# Side-chain substitutions in an antibody Fv against the RecR Toprim domain

The starting design was an antibody Fv set against a helical face and neighbouring loops of the Toprim domain of Staphylococcus aureus recombination protein RecR. All structures here were computed, and every effect on binding was judged from how a predicted interface was rated, not from a measurement.

Target sequence: SVICVVEDDKDVIAMEKMREYKGLYHVLHGSISPMDGIGPEDINIPSLIERLKNDEVSELILAMNPNLEGESTAMYISRLVKPIGIKVTRLAQGLS

Starting design: VH: QITLKESGPTLVKPTQTLTLTCTVSGFSLTSARVHWIRQPPGKALEWLGVINGDGDQYYNAAFMSRLTITKDNSKNQVVLTMNNMDPVDTATYYCARSPEDELPFDYWGQGTLVTVSS VL: DIQMTQSPSSLSASVGDRVTITCKASQDITYFLAWYQQKPGKAPKLLIYDASSRYTGVPDRFSGSGYGTDFTFTISSLQPEDIATYFCQQDAFLLITFGQGTKLEIK

In silico complex, binder last:
């Protein structure tokens, strides 16, 4: 299966409006922000990793917002899941 | 052989704009990130910003208001523009490569010292 | 921002000594930490990435360990050519931050 990772519920709505994506979603409910003290454990990154270990996922699409926090979140997830061997794809920016 | 080389002026007057060019060889600018990092004399390295393979740019908030990073993939050049230079900006400026998803800074340019003074 | 604090700021050791430098992160960075060597007037060189992985061509005497917030860099048997400043860098999060460096001298 294919999972699209988004920062919040609004992003799911935006993605669905484009009507090009038919897969599943994982909603992080935030982004990594060292300035605000928000780390990976403060958002749904651990549950994403658990989901990837338990499910047969062939591709992870990272659809974070194009800002410092979103890029940090995408980099962190990409490096963390690389040993699992799942294809990781970055979505072109502009979800909003 | 992967190389990066910084070029540009070595002396800049206060309030002027600094423009530095990083010329790369041995890899495509579409497949790696290029960062700008500076080191004031005797002090720690400071990360300034990055331009990704796809052209997205991200900056250190402390410099964001006066910093622009651009690139020309066909010329193998990454350009740093920093406005309103001040003597505290005197430092050695480096460009450095990171692979998109694996390593920190695996290749660095030799660096160029930029002195900001009257 | 994630602050990276190194200890010590400088040290002197003899050829053949075991040298240990520590780096503490202000937040949990798991294993996303790198170590660099910088000789006077030169650009930094990557030695260790992901806390403990040796970069290509780096001699076996250089090693790293750690997870979370506390990290250690070791030179198992100091050589004369190891005179340099060593510093850590977190790359878990964009807004890359560096330790202040440890200047290593030979007695």
């Amino acid at each position: 299966s294919v999972i699209c990772v988004v920062e919040d519920d609004k992003d799911v709505i935006a993605m669905e409006k484009m009507r090009e994506y038919k897969g599943l979603y994982h909603v992080l409910h935030g982004s990594i922000s060292p300035m605000d003290g928000i780390g990976p454990e403060d958002i749904n990154i651990p549950s994403l990793i658990e989901r990837l270990k338990n499910d047969e996922v062939s591709e992870l699409i990272l659809a974070m917002n194009p800002n410092l926090e979103g890029e940090s979140t995408a980099m962190y997830i990409s490096r963390l899941v690389k040993p699992i061997g799942i294809k990781v794809t970055r979505l072109a920016q502009g979800l909003s | 052989q992967i190389t990066l080389k910084e070029s540009g002026p070595t002396l800049v007057k206060p309030t002027q704009t600094l423009t530095l060019t990083c010329t790369v060889s041995g890899f495509s600018l579409t497949s790696a990130r290029v960062h700008w990092i500076r080191q004031p004399p005797g002090k720690a390295l400071e990360w300034l910003g990055v331009i990704n393979g796809d052209g997205d740019q991200y900056y250190n908030a402390a410099f964001m208001s006066r910093l622009t990073i651009t690139k020309d993939n066909s010329k193998n050049q990454v350009v740093l523009t920093m406005n309103n230079m001040d003597p505290v900006d005197t430092a050695t400026y480096y460009c450095a490569r990171s692979p998109e998803d694996e390593l920190p800074f695996d290749y660095w340019g030799q660096g160029t010292l930029v002195t900001v003074s009257s | 921002d994630i602050q990276m604090t190194q200890s010590p700021s400088s040290l002197s050791a003899s050829v053949g000594d075991r040298v240990t430098i520590t780096c503490k992160a202000s937040q949990d960075i798991t294993y996303f930490l790198a170590w660099y060597q910088q000789k006077p007037g030169k650009a930094p060189k990557l030695l260790i990435y992901d806390a403990s992985s040796r970069y290509t061509g780096v001699p076996d005497r250089f090693s790293g360990s750690g997870y979370g917030t506390d990290f250690t860099f070791t030179i198992s048997s100091l050589q004369p050519e190891d005179i340099a400043t060593y510093f850590c860098q977190q790359d878990a999060f964009l807004l890359i931050t560096f330790g202040q460096g440890t200047k290593l001298e030979i007695k």

HC and LC mark the binder's heavy and light chains, and residues with neither label belong to the target. Numbering runs sequentially along each chain.

LC Phe93 and LC Leu94 formed a hydrophobic centre, the first lying against Ile32, Pro34, Pro40 and Tyr76, the second against Leu68, Glu71, Ser72 and Met75. On one side, HC Arg33, HC Asn52 and HC Tyr58 converged on Glu71. On the other, LC Asp50 and LC Asp91 formed salt bridges with Arg79, as HC Asp101 and HC Glu102 did with Lys82.

## Mutant 1: HC 98 and LC 55

Threonine in place of HC Ser98, with alanine in place of LC Tyr55, ranked about level with the parent sequence and was not kept. Neither position had a lasting target contact before or after. The salt bridge from HC Asp101 to Lys82 disappeared with no evident net cost.

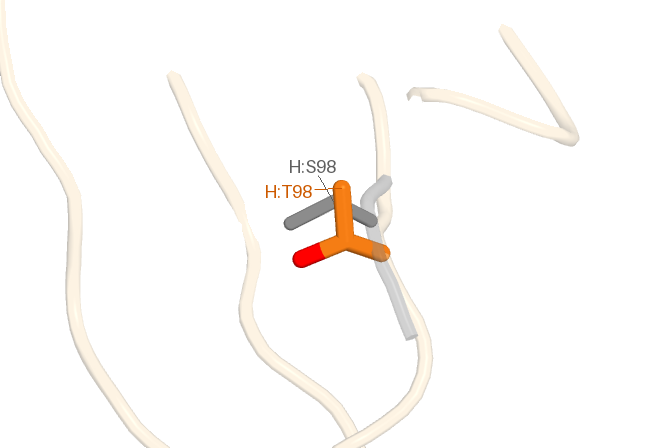
Threonine in place of HC Ser98, with the old side chain gray and the new one orange; target residues, blue in close-ups, are too distant to appear. Only one of the repeated predictions is pictured each time, with dashes for its possible hydrogen bonds; some don't hold up in repeat predictions, and the text doesn't count them.

## Mutant 2: HC 58 and LC 32

Predicted binding was far weaker with alanine in place of HC Tyr58 and tyrosine in place of LC Phe32. HC Tyr58 had covered Asn67, Leu68 and Glu71 and hydrogen-bonded to the last, while LC Phe32 had rested on Tyr76 and Arg79. The mutant could not be placed reliably on the target. Losing the HC ring was a plausible cause, though the added LC hydroxyl may also have interfered.

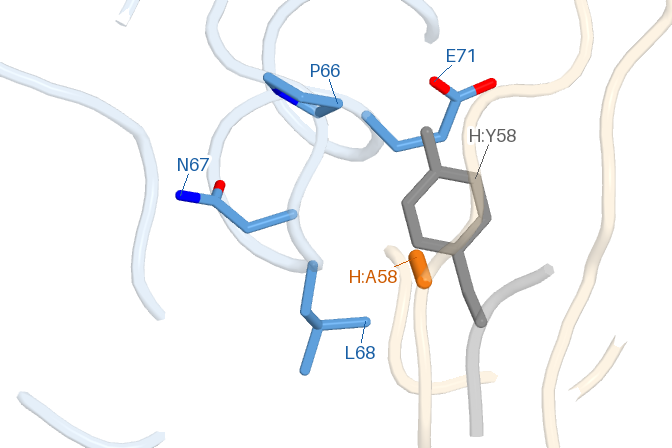
Alanine in place of HC Tyr58, beside target Pro66, Asn67, Leu68 and Glu71.

## Mutant 3: HC 33 and LC 94

Isoleucine in place of HC Arg33 and lysine in place of LC Leu94 scored far below the parent sequence. No dependable binding orientation emerged. The first substitution removed the charge that had paired with Glu71, and the second put a charge where leucine had met the nonpolar Leu68 and Met75. Burying lysine is usually costly, but either change could have been responsible.

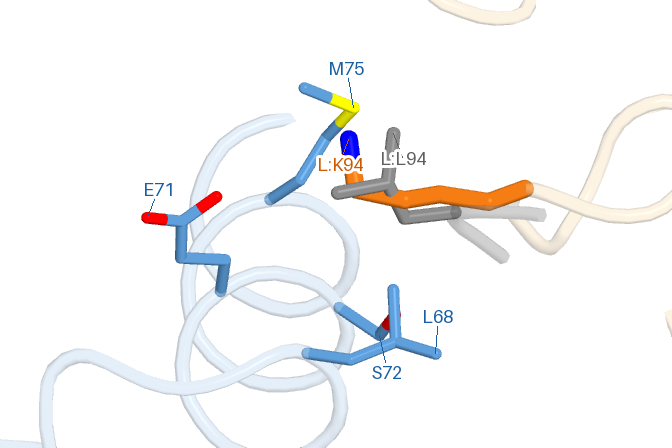
Lysine in place of LC Leu94, with target Leu68, Glu71, Ser72 and Met75.

## Mutant 4: HC 33 and LC 93

With serine in place of HC Arg33 and arginine in place of LC Phe93, the design ranked far worse. The complex was too uncertain to assign new contacts. Arginine seemed a poor match for the nonpolar patch around Ile32, Pro34 and Tyr76, and serine could not form a salt bridge with Glu71, but their effects were not separated.

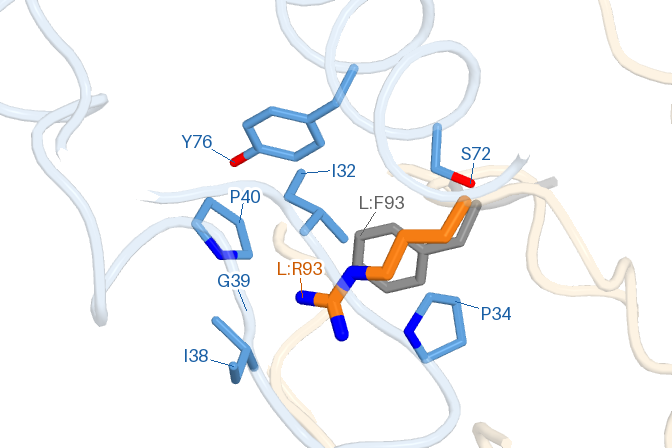
Arginine in place of LC Phe93, among target residues including Ile32, Pro34, Pro40 and Tyr76.

## Mutant 5: LC 27

Phenylalanine in place of LC Gln27 increased predicted affinity and entered the parent sequence. The glutamine had hydrogen-bonded to the backbone of Pro34, whereas the ring lay across Pro34, Gly37, Ile38 and Gly39. Glycines leave a loop's backbone accessible to a flat side chain, and covering that surface probably outweighed a hydrogen bond that water could also supply. Nearby, LC Phe93 traded contact with Pro40 for Ser72.

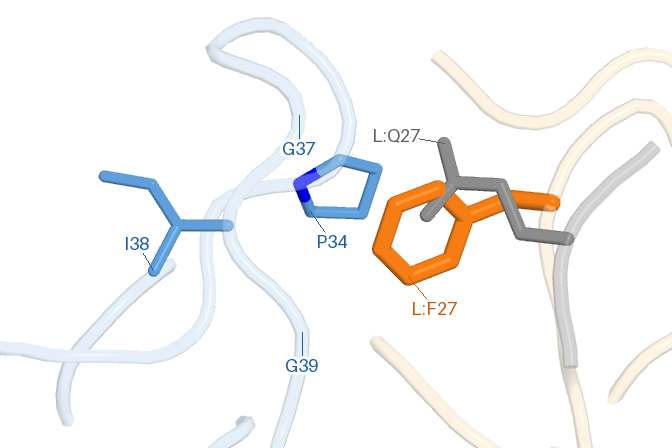
Phenylalanine in place of LC Gln27, next to target Pro34, Gly37, Ile38 and Gly39.

## Mutant 6: LC 27 and LC 94

Glutamine in place of LC Phe27, together with isoleucine in place of LC Leu94, ranked far worse. The prediction settled on no trustworthy arrangement. The reversion removed the ring from the Pro34 loop, while isoleucine moved a branch closer to the backbone that had hydrogen-bonded to Ser72. Both could have contributed.

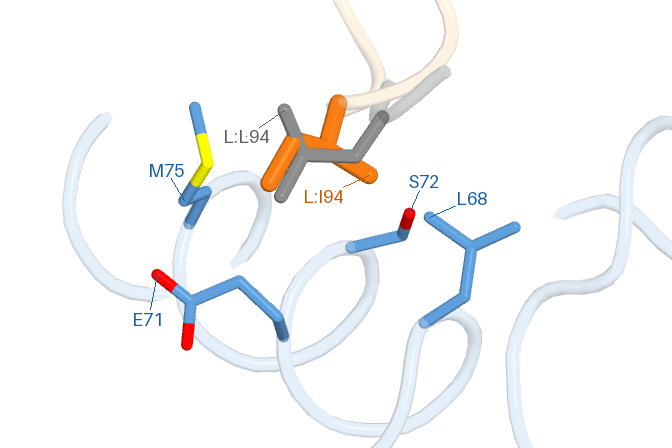
Isoleucine in place of LC Leu94, near target Leu68, Glu71, Ser72 and Met75.

## Mutant 7: LC 32 and LC 91

Predicted affinity was essentially unchanged by valine in place of LC Phe32 and isoleucine in place of LC Asp91, so the parent sequence stood. Valine still met Arg79 but no longer reached Tyr76. Isoleucine only grazed Met75 and Arg79, giving up the aspartate's salt bridge and backbone hydrogen bond to Arg79. Those interactions appeared dispensable, at least in this combination.

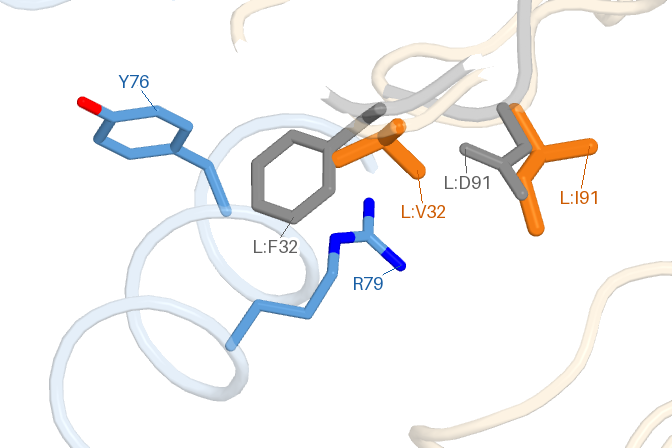
Valine in place of LC Phe32 and isoleucine in place of LC Asp91, with target Tyr76 and Arg79.

## Mutant 8: LC 55 and LC 91

Alanine in place of LC Tyr55 and serine in place of LC Asp91 scored above the parent sequence, and both were carried forward. LC 55 remained out of steady contact. Serine kept the backbone hydrogen bond to Arg79, while the salt bridge to that arginine passed to HC Glu102. HC Asp101 gained contact with Ser78, and LC Leu94 drew away from Met75.

A small neutral residue may have let the binder's acids rearrange more favorably around Arg79. Serine was the likelier contributor, given its location, but it was not tested alone.

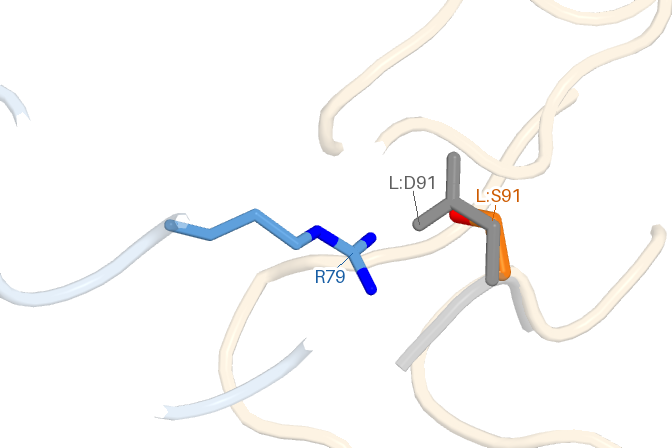
Serine in place of LC Asp91, beside target Arg79.

## Mutant 9: HC 33 and HC 103

Glutamate in place of HC Arg33, combined with tryptophan in place of HC Leu103, was expected to reduce affinity. The salt bridge with Glu71 became a close approach of like charges, and HC Asn52 lost its hydrogen bond to the same residue. Tryptophan spread over Glu71, Ser72 and Met75, where leucine had met only Met75. Repulsion may have outweighed the extra packing, or the large ring may itself have crowded the site.

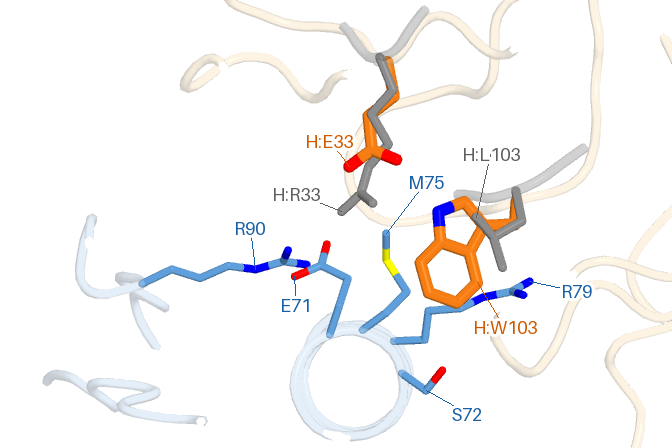
Tryptophan in place of HC Leu103 and glutamate in place of HC Arg33, with target Glu71, Ser72, Met75, Arg79 and Arg90.

## Mutant 10: HC 101 and LC 32

Histidine in place of HC Asp101 and tryptophan in place of LC Phe32 scored about the same as the parent sequence and were not adopted. The aspartate had leaned on Ser78, whereas histidine merely brushed Met75, Ser78 and Arg79. Tryptophan met Tyr76 and Arg79 just as phenylalanine had, so the larger ring found no new partner.

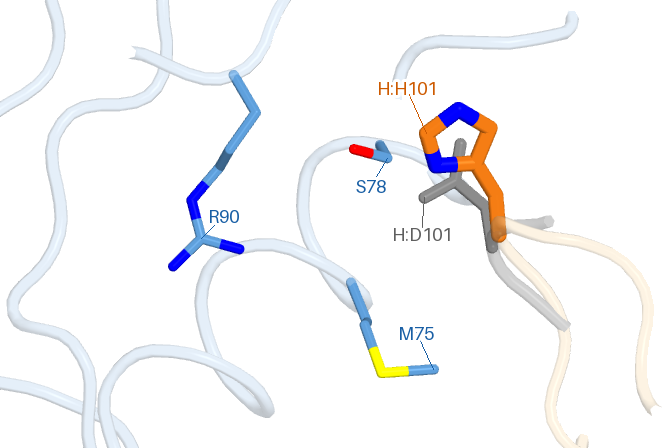
Histidine in place of HC Asp101, near target Met75, Ser78 and Arg90.

## Mutant 11: HC 103 and LC 32

With glutamine in place of HC Leu103 and glutamate in place of LC Phe32, predicted affinity decreased. Glutamine still lay against Met75. Glutamate gained a salt bridge to Arg79 but left Tyr76, and Arg79 lost its bonds to HC Glu102 and LC Ser91. HC Asp101 also came off Ser78. The new acid seemed to displace existing partners, and a polar amide beside methionine may have added to the cost.

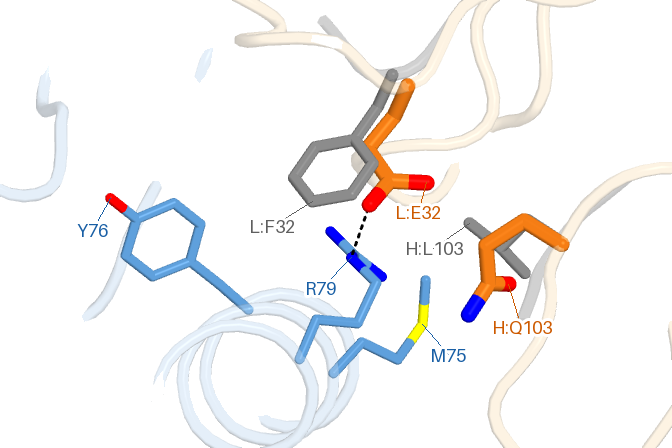
Glutamate in place of LC Phe32 and glutamine in place of HC Leu103, with target Met75, Tyr76 and Arg79.

## Mutant 12: LC 27 and LC 94

On the current parent sequence, glutamine in place of LC Phe27 and isoleucine in place of LC Leu94 made predicted binding far weaker. Glutamine bonded to the Pro34 backbone and touched Gly37, covering less of the loop than the ring had. Isoleucine kept leucine's contacts with Leu68, Glu71 and Ser72 and also reached Met75. Elsewhere, HC Tyr58 lost its hydrogen bond to Glu71, HC Asp101 left Ser78, and LC Asp28 approached the like-charged Glu41, suggesting an unfavorable shift in how the Fv sat.

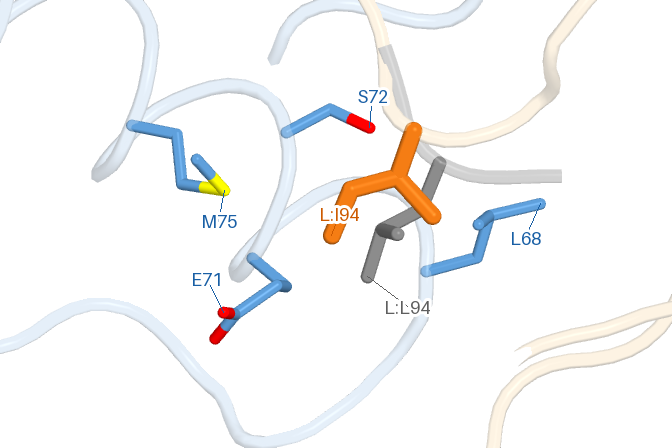
Isoleucine in place of LC Leu94, shown with target Leu68, Glu71, Ser72 and Met75.

## Mutant 13: LC 27

Glutamine in place of LC Phe27, on its own, ranked worse. The hydrogen bond to the Pro34 backbone returned at the expense of packing against Pro34, Gly37 and Gly39, and LC Phe93 lost touch with Ser72. The drop was smaller than for mutant 12, made from the same parent sequence, which implied that isoleucine at LC 94 had carried an additional penalty.

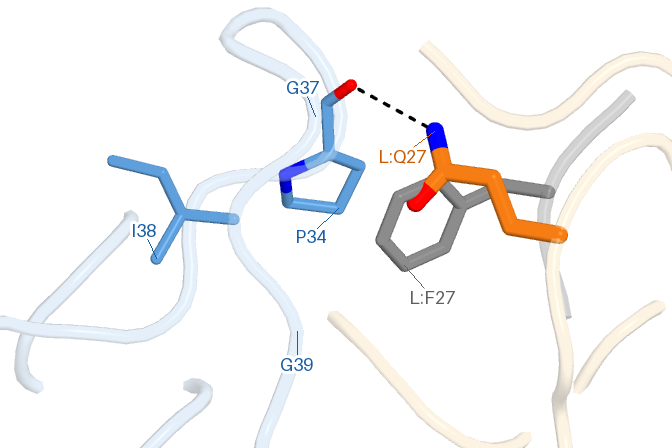
Glutamine in place of LC Phe27, beside target Pro34, Gly37, Ile38 and Gly39.

## Mutant 14: LC 30 and LC 93

Asparagine in place of LC Thr30 and methionine in place of LC Phe93 were expected to enhance affinity, and the pair was kept. Asparagine settled against Tyr76, which threonine had only skimmed. Methionine retained Ile32, Pro34 and Ser72 but released Tyr76. Meanwhile, LC Phe27 extended to Ile32 and Ile38, and LC Phe32 reached Leu80. A flexible nonpolar chain may have let its neighbours fit more closely, although the gain could only be assigned to the pair.

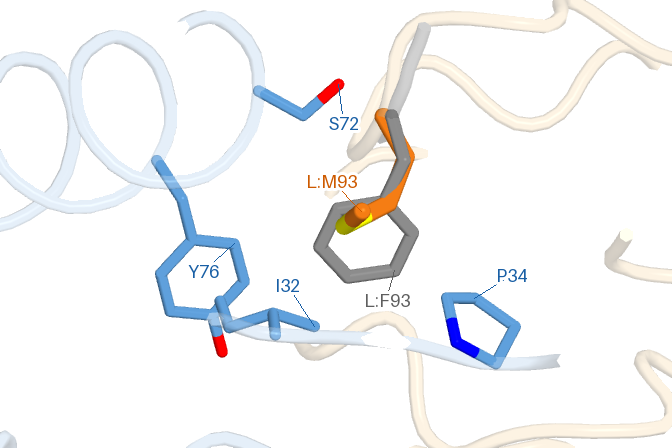
Methionine in place of LC Phe93, with target Ile32, Pro34, Ser72 and Tyr76.

## Mutant 15: LC 27 and LC 94

Glutamine in place of LC Phe27 and isoleucine in place of LC Leu94 scored far below the updated parent sequence. Glutamine hardly reached the loop that the ring had covered from Ile32 to Gly39. Isoleucine reproduced leucine's packing and its backbone hydrogen bond to Ser72, so the contacts did not explain any penalty at LC 94. A new backbone hydrogen bond between LC Asp1 and Pro34 was evidently not enough to compensate.

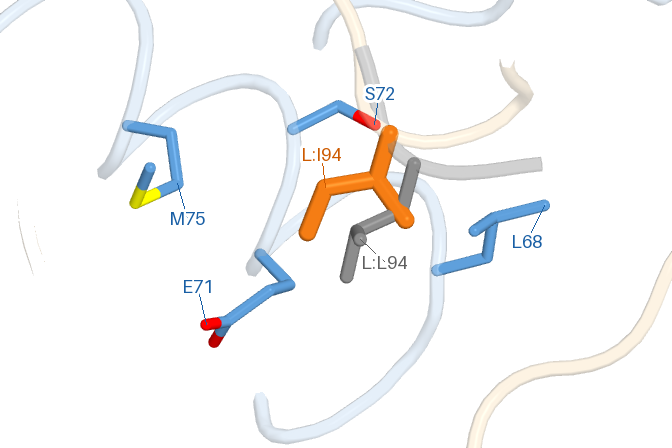
Isoleucine in place of LC Leu94, alongside target Leu68, Glu71, Ser72 and Met75.

## Mutant 16: HC 33 and HC 104

Leucine in place of HC Arg33, with tyrosine in place of HC Pro104, gave stronger predicted binding and became the parent sequence. Arginine had paired with Glu71 and lain against Met75, but had also sat near the positive Arg90. Leucine made only glancing contact with Met75. Tyrosine had no persistent target contact, where proline had grazed Arg79.

The new contacts came from neighbours: HC Asp101 gained a backbone hydrogen bond to Arg79, and HC Glu102 packed against it. Replacing proline may have reshaped that loop, and removing arginine may have relieved repulsion. Either way, the Glu71 salt bridge was not essential here, which cast more suspicion on the LC charges in mutants 3 and 4.

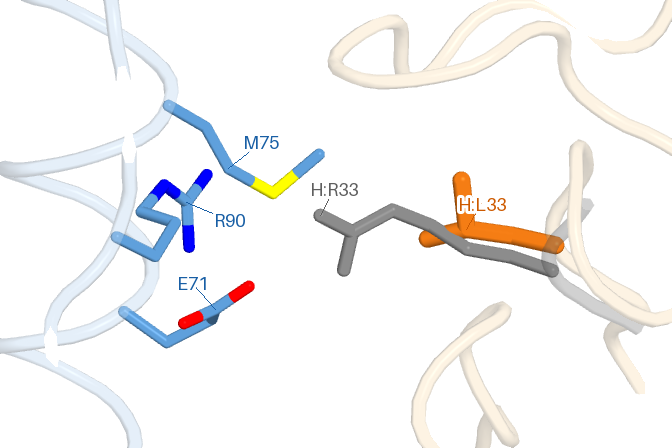
Leucine in place of HC Arg33, near target Glu71, Met75 and Arg90.

## The final design

Mutant 16 was the best overall, ranking far better than the starting design, with a confidently predicted interface. It carried HC Leu33 and HC Tyr104, plus LC Phe27, LC Asn30, LC Ala55, LC Ser91 and LC Met93.

Final sequence: VH: QITLKESGPTLVKPTQTLTLTCTVSGFSLTSALVHWIRQPPGKALEWLGVINGDGDQYYNAAFMSRLTITKDNSKNQVVLTMNNMDPVDTATYYCARSPEDELYFDYWGQGTLVTVSS VL: DIQMTQSPSSLSASVGDRVTITCKASFDINYFLAWYQQKPGKAPKLLIYDASSRATGVPDRFSGSGYGTDFTFTISSLQPEDIATYFCQQSAMLLITFGQGTKLEIK

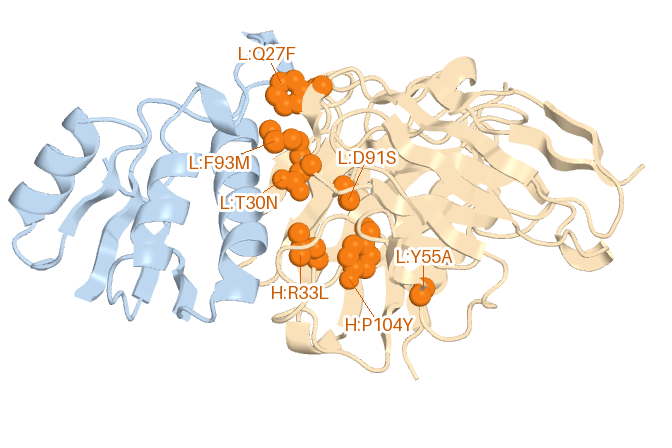
The whole final complex, with the target pale blue, the binder pale orange and side chains that differ from the start as orange spheres.

## What this target wants from a binder

The predictions favored nonpolar coverage of the Pro34 loop and the nearby helix. The clearest preferences were an aromatic ring at LC 27 and leucine over isoleucine at LC 94. Methionine suited LC 93 when paired with asparagine at LC 30, which ended up hydrogen-bonded to Tyr76. HC Tyr58 against Leu68, HC Leu103 against Met75 and LC Phe32 against Tyr76 and Arg79 completed the main packing, with valine and tryptophan also tolerated at LC 32 in paired substitutions.

Around the target's basic residues, the favored design used HC Asp101 to pair with Arg90 and HC Glu102 with Lys82, while LC Ser91 and LC Ala92 held Arg79 through backbone hydrogen bonds. Extra salt bridges were no guarantee of a gain, since the best design had neutral residues at HC 33 and LC 91.

On the evidence of paired substitutions, the predictions argued against positive charges at LC 93 or LC 94, an acid at HC 33 facing Glu71, an acid at LC 32 competing for Arg79, and trimming HC Tyr58 to alanine.